Client: The target is CheY chemotaxis protein, or a CheY-like receiver domain, from Algoriphagus.

Target sequence: MKPHLVKILLIEDNEGDIVLTLDALEEAKLKNEVIVQRDGDAAIKYLESTARENPELLPDLILLDINLPKKNGHEVLEIVKNKEEIKHIPIIILTTSSSEMDIFKAYSEHANCYIIKPIDVHDFLQIVSKIEEFWFSIVKLPKS

Starting nanobody, numbered sequentially like the target: EVQLVESGGGLVQAGGSLRLSCVASGITFRNGWNAWYRQPPGNERDWVATISNYVLMFADSVKGRFTVSRDNAKNTLYLQMNSLEPEDTATYYCWDDRYDIWGQGTLVTVSS

A model of the two together, with the target as the first chain:
Amino acid sequence: MKPHLVKILLIEDNEGDIVLTLDALEEAKLKNEVIVQRDGDAAIKYLESTARENPELLPDLILLDINLPKKNGHEVLEIVKNKEEIKHIPIIILTTSSSEMDIFKAYSEHANCYIIKPIDVHDFLQIVSKIEEFWFSIVKLPKS
Amino acid sequence: EVQLVESGGGLVQAGGSLRLSCVASGITFRNGWNAWYRQPPGNERDWVATISNYVLMFADSVKGRFTVSRDNAKNTLYLQMNSLEPEDTATYYCWDDRYDIWGQGTLVTVSS
Repeated sequence: MKPHLVKILLIEDNEGDIVLTLDALEEAKLKNEVIVQRDGDAAIKYLESTARENPELLPDLILLDINLPKKNGHEVLEIVKNKEEIKHIPIIILTTSSSEMDIFKAYSEHANCYIIKPIDVHDFLQIVSKIEEFWFSIVKLPKS
Repeated sequence: EVQLVESGGGLVQAGGSLRLSCVASGITFRNGWNAWYRQPPGNERDWVATISNYVLMFADSVKGRFTVSRDNAKNTLYLQMNSLEPEDTATYYCWDDRYDIWGQGTLVTVSS
């Protein structure tokens, strides 16, 4: 059994939010590697080419900001969920408010996790720590 | 003393709905992390859903059917269960992260 390096795809175009998220993930207990895509089309191309060429390098988890000003985060979610080679990857939805979360959740019932982006890195670290506690439930529990 | 008390369980037919409540005393849910777990008869306790100020998480088995909410003014955690199935039969427990405490549980029985 080897240490698990969590491969994370962050789909986010806001530079401040990218920095905040990367800082929180850097301080996480679970070792991780983050790839940032600032464009939904770039993220889809990355996922498709990786699945075709090096499927072992696919991310274990996608963090998707639904507030992509040039791309509809809903469109990205729909494309990922409808492609057989990548639809198994869990998606965490990032939103800006509880109102936005409620609207998106009612529209899409497939995500296991919804996060209102905090403005404070300490709150983000707490969120990451809790996600780590439930990691097996989100990524699937080991058989026993 | 810190205490969590669940209520709202009972017998319901498949396809029905139930709303569970968990009232806290001695602590406040505001700014905390809380969860619902369930223990089916003869089985281990399973995670159901988690809520905080910033996060909402659901187990695969309940996503789309259950919602969790919190009323900080009443210091109460809720679990709204819709489209209930016999497999949802279990004792449901409320949990608080800070104190790592559980309530006594409330039994939900879903008949076919």

Consultant: The structures and binding effects discussed here are all computed, not measured.

Client: What does the nanobody edit D97N do?

Consultant: Predicted affinity is far lower. D97, in CDR3, forms a salt bridge with target K130 and lies near the like-charged E133. The variant has no reliable pose, so its contacts are unknown. Asparagine keeps the size but drops the charge, suggesting that attraction to K130 outweighs repulsion from E133.

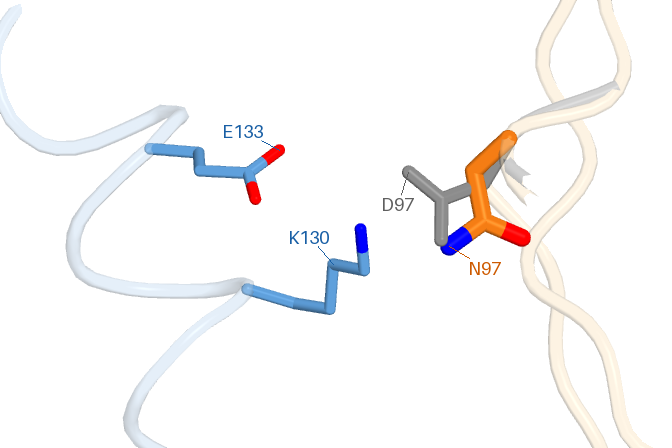
D97N beside target K130 and E133, with the old side chain gray, the new one orange and target residues blue. Dashes in these pictures mark polar contacts in a single prediction; some don't hold up in repeat predictions, and the text doesn't count them.

Client: What about Y54N+F58Y, both in CDR2?

Consultant: The pair gives much lower predicted affinity and no dependable pose. Y54 rests against target I116, P118 and I127, with a backbone hydrogen bond to I116, while F58's backbone bonds to target N112. Asparagine may cover that nonpolar patch poorly, but this step cannot separate the edits.

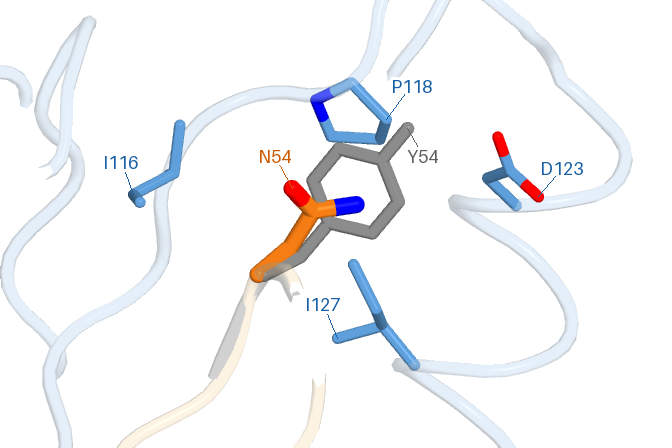
Y54N with target I116, P118, D123 and I127.

Client: And T50Y+D97Y?

Consultant: Predicted affinity is far lower, and the binder cannot be placed with confidence. T50, in CDR2, touches target F134, where tyrosine might be too bulky. D97Y also removes the charge that pairs with target K130, so either edit could be responsible.

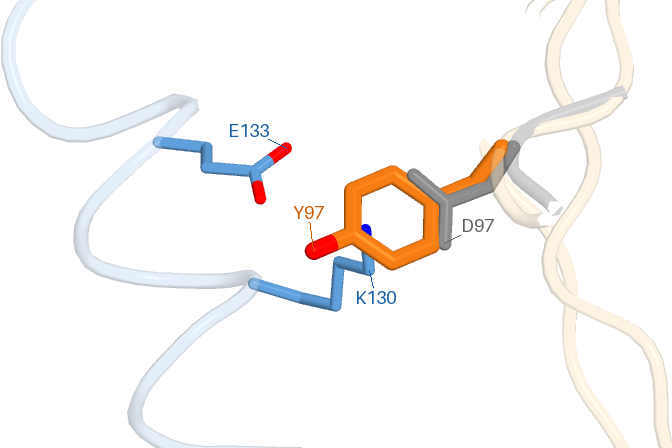
D97Y near target K130 and E133.

Client: How does L56I+F58L fare?

Consultant: It comes out far lower in predicted affinity, without a trustworthy pose. Binder L56 lies against target M101 and K105 and bonds backbone to backbone with Y114, near F58's bonds to N112. Isoleucine branches close to the backbone and might disturb this pairing, though F58L could contribute too.

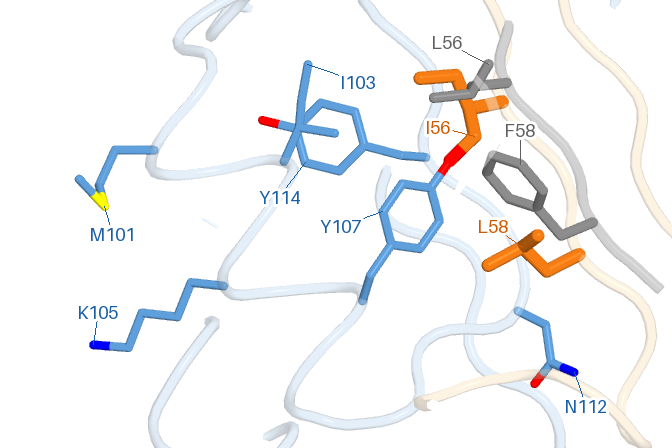
L56I+F58L with target M101, K105, N112 and Y114.

Client: What happens with W33L+F58Y?

Consultant: Predicted affinity is much lower, and no clear binding mode emerges. W33, in CDR1, lays its broad ring against target I127 and K130. Leucine offers less surface, while F58Y adds a hydroxyl to the residue that bonds with target N112. Their separate effects are unknown.

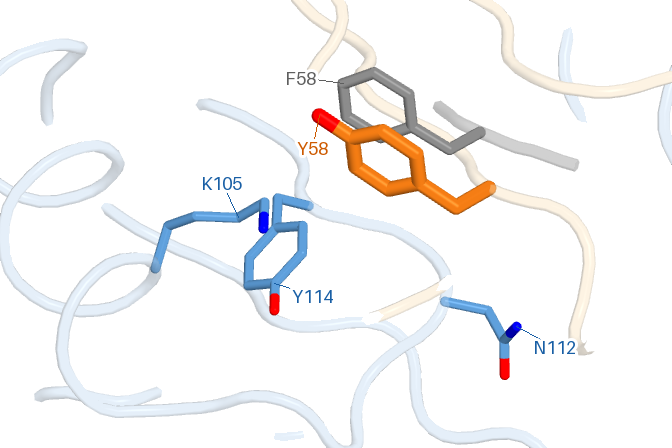
F58Y near target K105, N112 and Y114.

Client: And W33S alone?

Consultant: That single edit leaves predicted affinity far lower, with no credible pose. Small, polar serine presumably cannot replace tryptophan's cover over target I127 and K130.

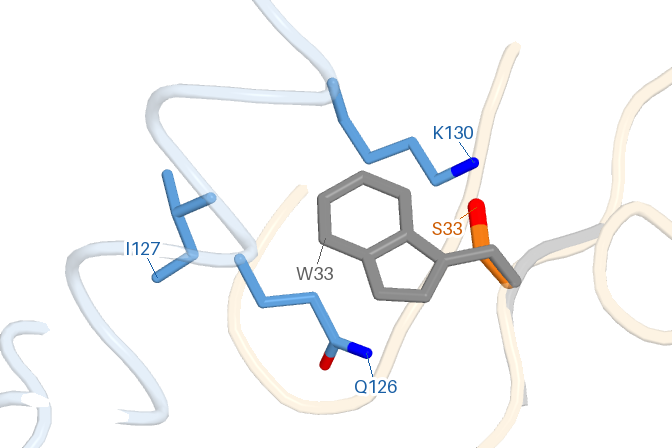
W33S beside target Q126, I127 and K130.

Client: What does V55T do?

Consultant: Predicted affinity is far lower. V55, in CDR2, nestles against target I127, and the variant's position is unresolved. Threonine has nearly the same shape but swaps a methyl for a hydroxyl, so the likely cost is placing a polar group against a nonpolar surface.

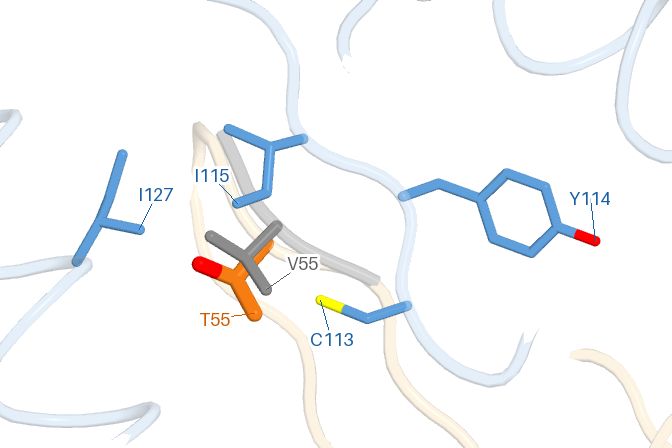
V55T with target C113, Y114, I115 and I127.

Client: How about F58D?

Consultant: Predicted affinity is about the same. Aspartate keeps both backbone hydrogen bonds to target N112 and adds another through its side chain. Elsewhere, binder W47 loses contact with target F134, and binder K63 loses its bond to N112. Gains and losses may cancel, and the ring seems dispensable. The starting design remains the running best.

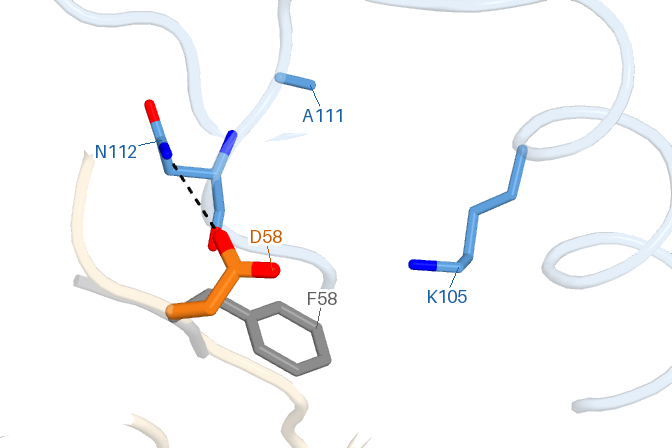
F58D near target K105, A111 and N112.

Client: What comes of L56R+D97G?

Consultant: Much lower predicted affinity, with no settled pose. Arginine puts a positive charge where leucine touches target M101 and the positive K105, and glycine gives up the salt bridge to target K130. Both are plausible costs, and neither is isolated.

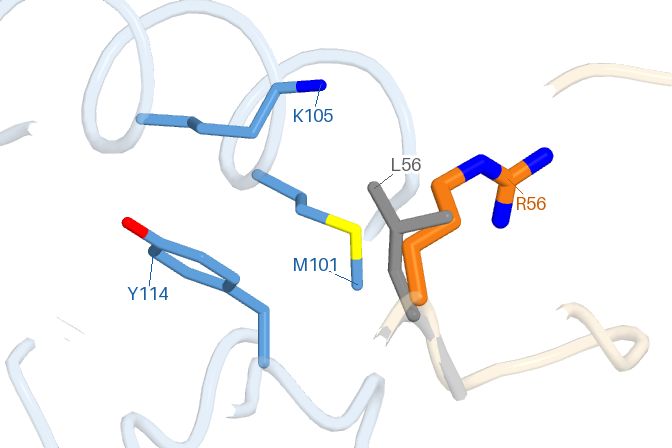
L56R with target M101, K105 and Y114.

Client: And A59D?

Consultant: Predicted affinity is essentially unchanged. A59, in CDR2, only grazes target N112, and aspartate brushes N112 and S137. The position seems too peripheral for this charge to matter, and the edit is not kept.

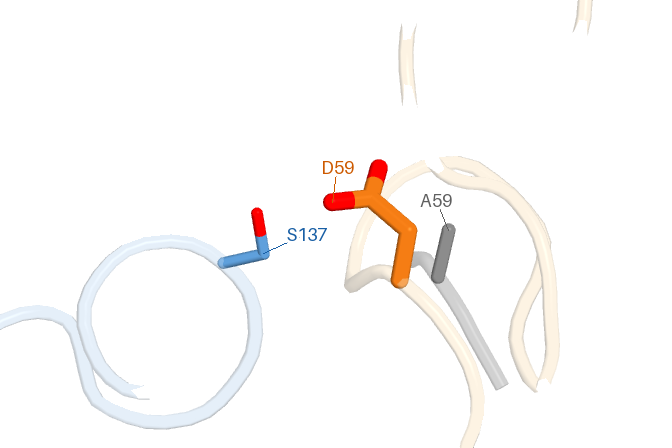
A59D near target S137.

Client: What does Y54N do by itself?

Consultant: Predicted affinity is far lower and the pose is uncertain, so this edit is enough to account for the Y54N+F58Y result. Asparagine could still make the backbone bond to target I116, which points to lost nonpolar contact around I116 and I127.

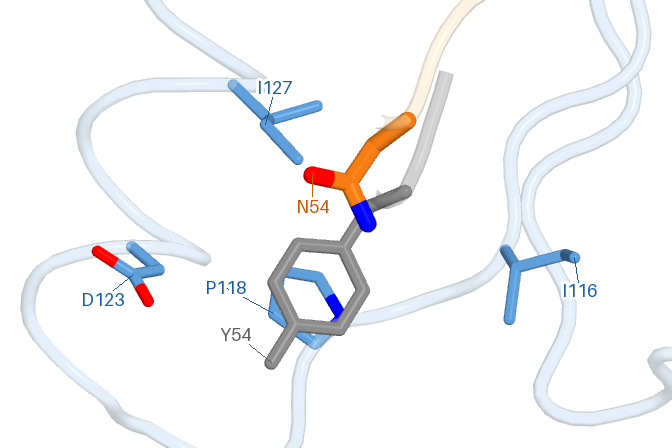
Y54N beside target I116, P118, D123 and I127.

Client: What about W33N?

Consultant: As with serine, predicted affinity is much lower and no reliable complex results. Both polar replacements support the inference that target I127 and the hydrocarbon stretch of K130 need a large nonpolar partner.

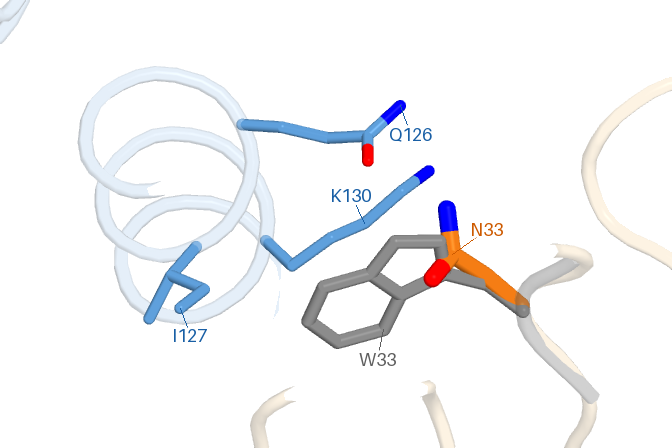
W33N with target Q126, I127 and K130.

Client: How does T50I fare?

Consultant: Predicted affinity is higher, making this the running best. Both residues touch target F134, but isoleucine replaces the hydroxyl with more hydrocarbon, which probably suits the aromatic ring better.

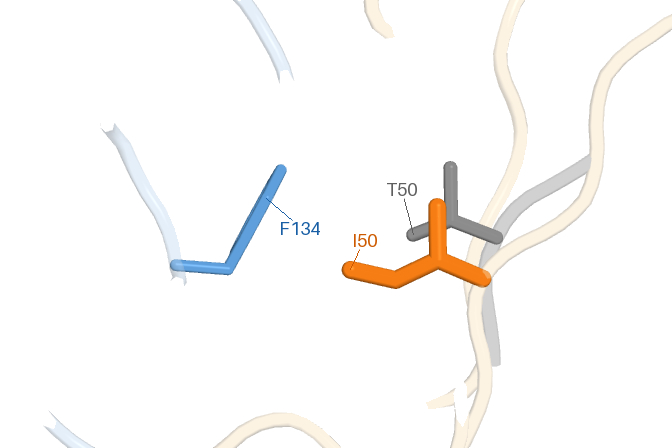
T50I beside target F134.

Client: With I50 in place, what does N53D+Y54L do?

Consultant: The pair has higher predicted affinity and joins T50I in the running best. Binder position 53 skims target I116 before and after. L54 keeps tyrosine's backbone bond to I116 and its contacts with I116 and I127, while binder K63 loses a bond to the backbone of target H110. These contacts don't explain the gain, and neither edit can take sole credit. Leucine does suggest that position 54 can work without a ring if it stays nonpolar.

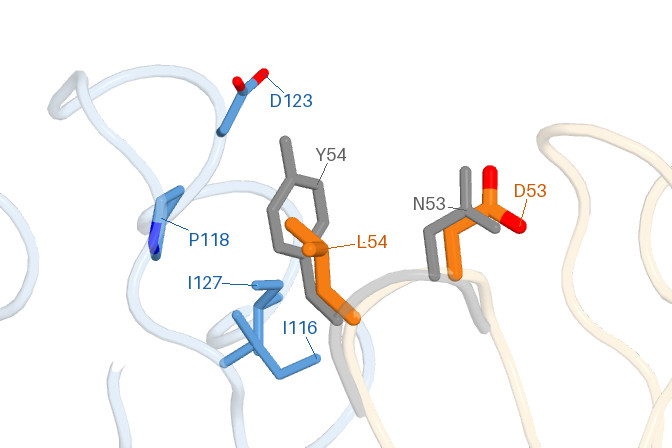
N53D+Y54L with target I116, P118, D123 and I127.

Client: And L54F+L56V on that design?

Consultant: Predicted affinity is far lower, with no convincing pose. In the running best, L54 touches target I116 and I127, and L56 touches M101 and Y114 while bonding to Y114's backbone. The starting design accommodates a ring at 54, so shorter, branched valine is a reasonable suspect, but the edits are not separated.

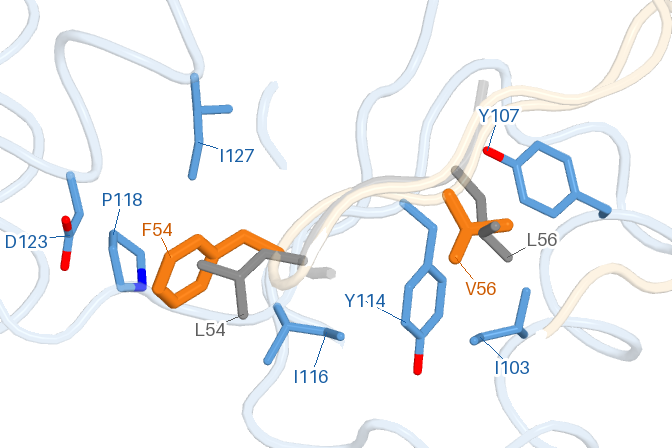
L54F+L56V with target Y114, I116, P118 and I127.

Client: What does D97Q do?

Consultant: Predicted affinity is lower than for the running best, so D97 stays. The salt bridge to target K130 becomes a neutral hydrogen bond, and the repulsion from E133 goes away. Binder M57 gains contact with target F134, apparently without compensating. As with D97N, the missing charge is the likely cause.

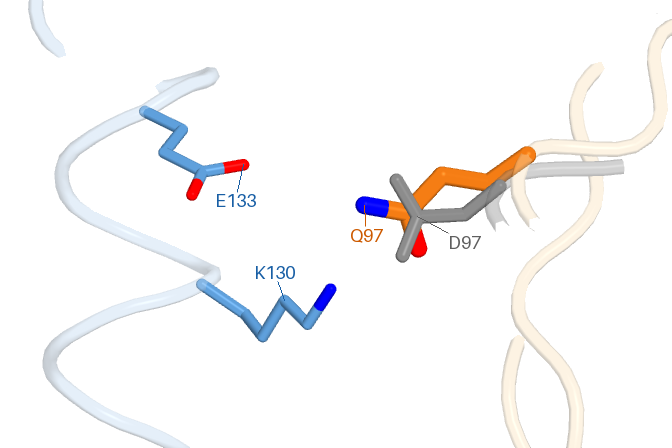
D97Q near target K130 and E133.

Client: Which design is best overall?

Consultant: The one carrying T50I+N53D+Y54L. Its predicted affinity is far higher than the starting design's, though its modelled interface is only moderately certain.

Final sequence: EVQLVESGGGLVQAGGSLRLSCVASGITFRNGWNAWYRQPPGNERDWVAIISDLVLMFADSVKGRFTVSRDNAKNTLYLQMNSLEPEDTATYYCWDDRYDIWGQGTLVTVSS

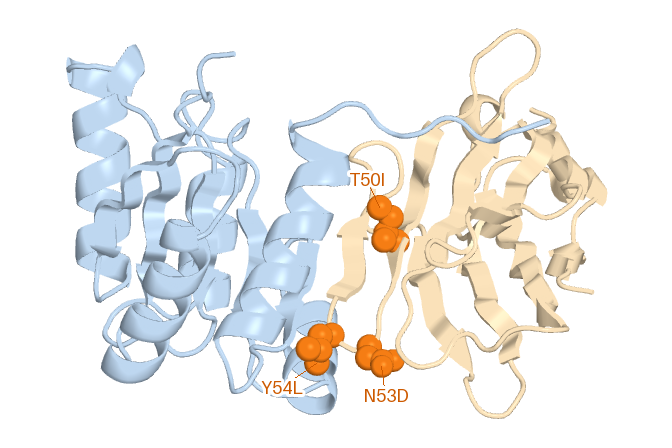
The final complex, with the target pale blue, the binder pale orange and side chains that differ from the start as orange spheres.

Client: What does this target want from a binder?

Consultant: The predictions favor a CDR2 that pairs with the target's backbone, through binder positions 54, 56 and 58 to target I116, Y114 and N112. Around those bonds they favor nonpolar side chains: W33 against target I127 and K130, I50 against F134, L54 against I116 and I127, and V55 against I115 and I127. L54 comes paired with D53, whose own role is unclear. Leucine at 56, against target M101 and Y114, is the safest choice, although it changes only alongside other edits. At 97 they favor a negative charge facing target K130.

Positions 58 and 59 each accept aspartate with little predicted change. The edits to avoid are small polar residues at 33, 54 or 55, and neutral replacements for D97.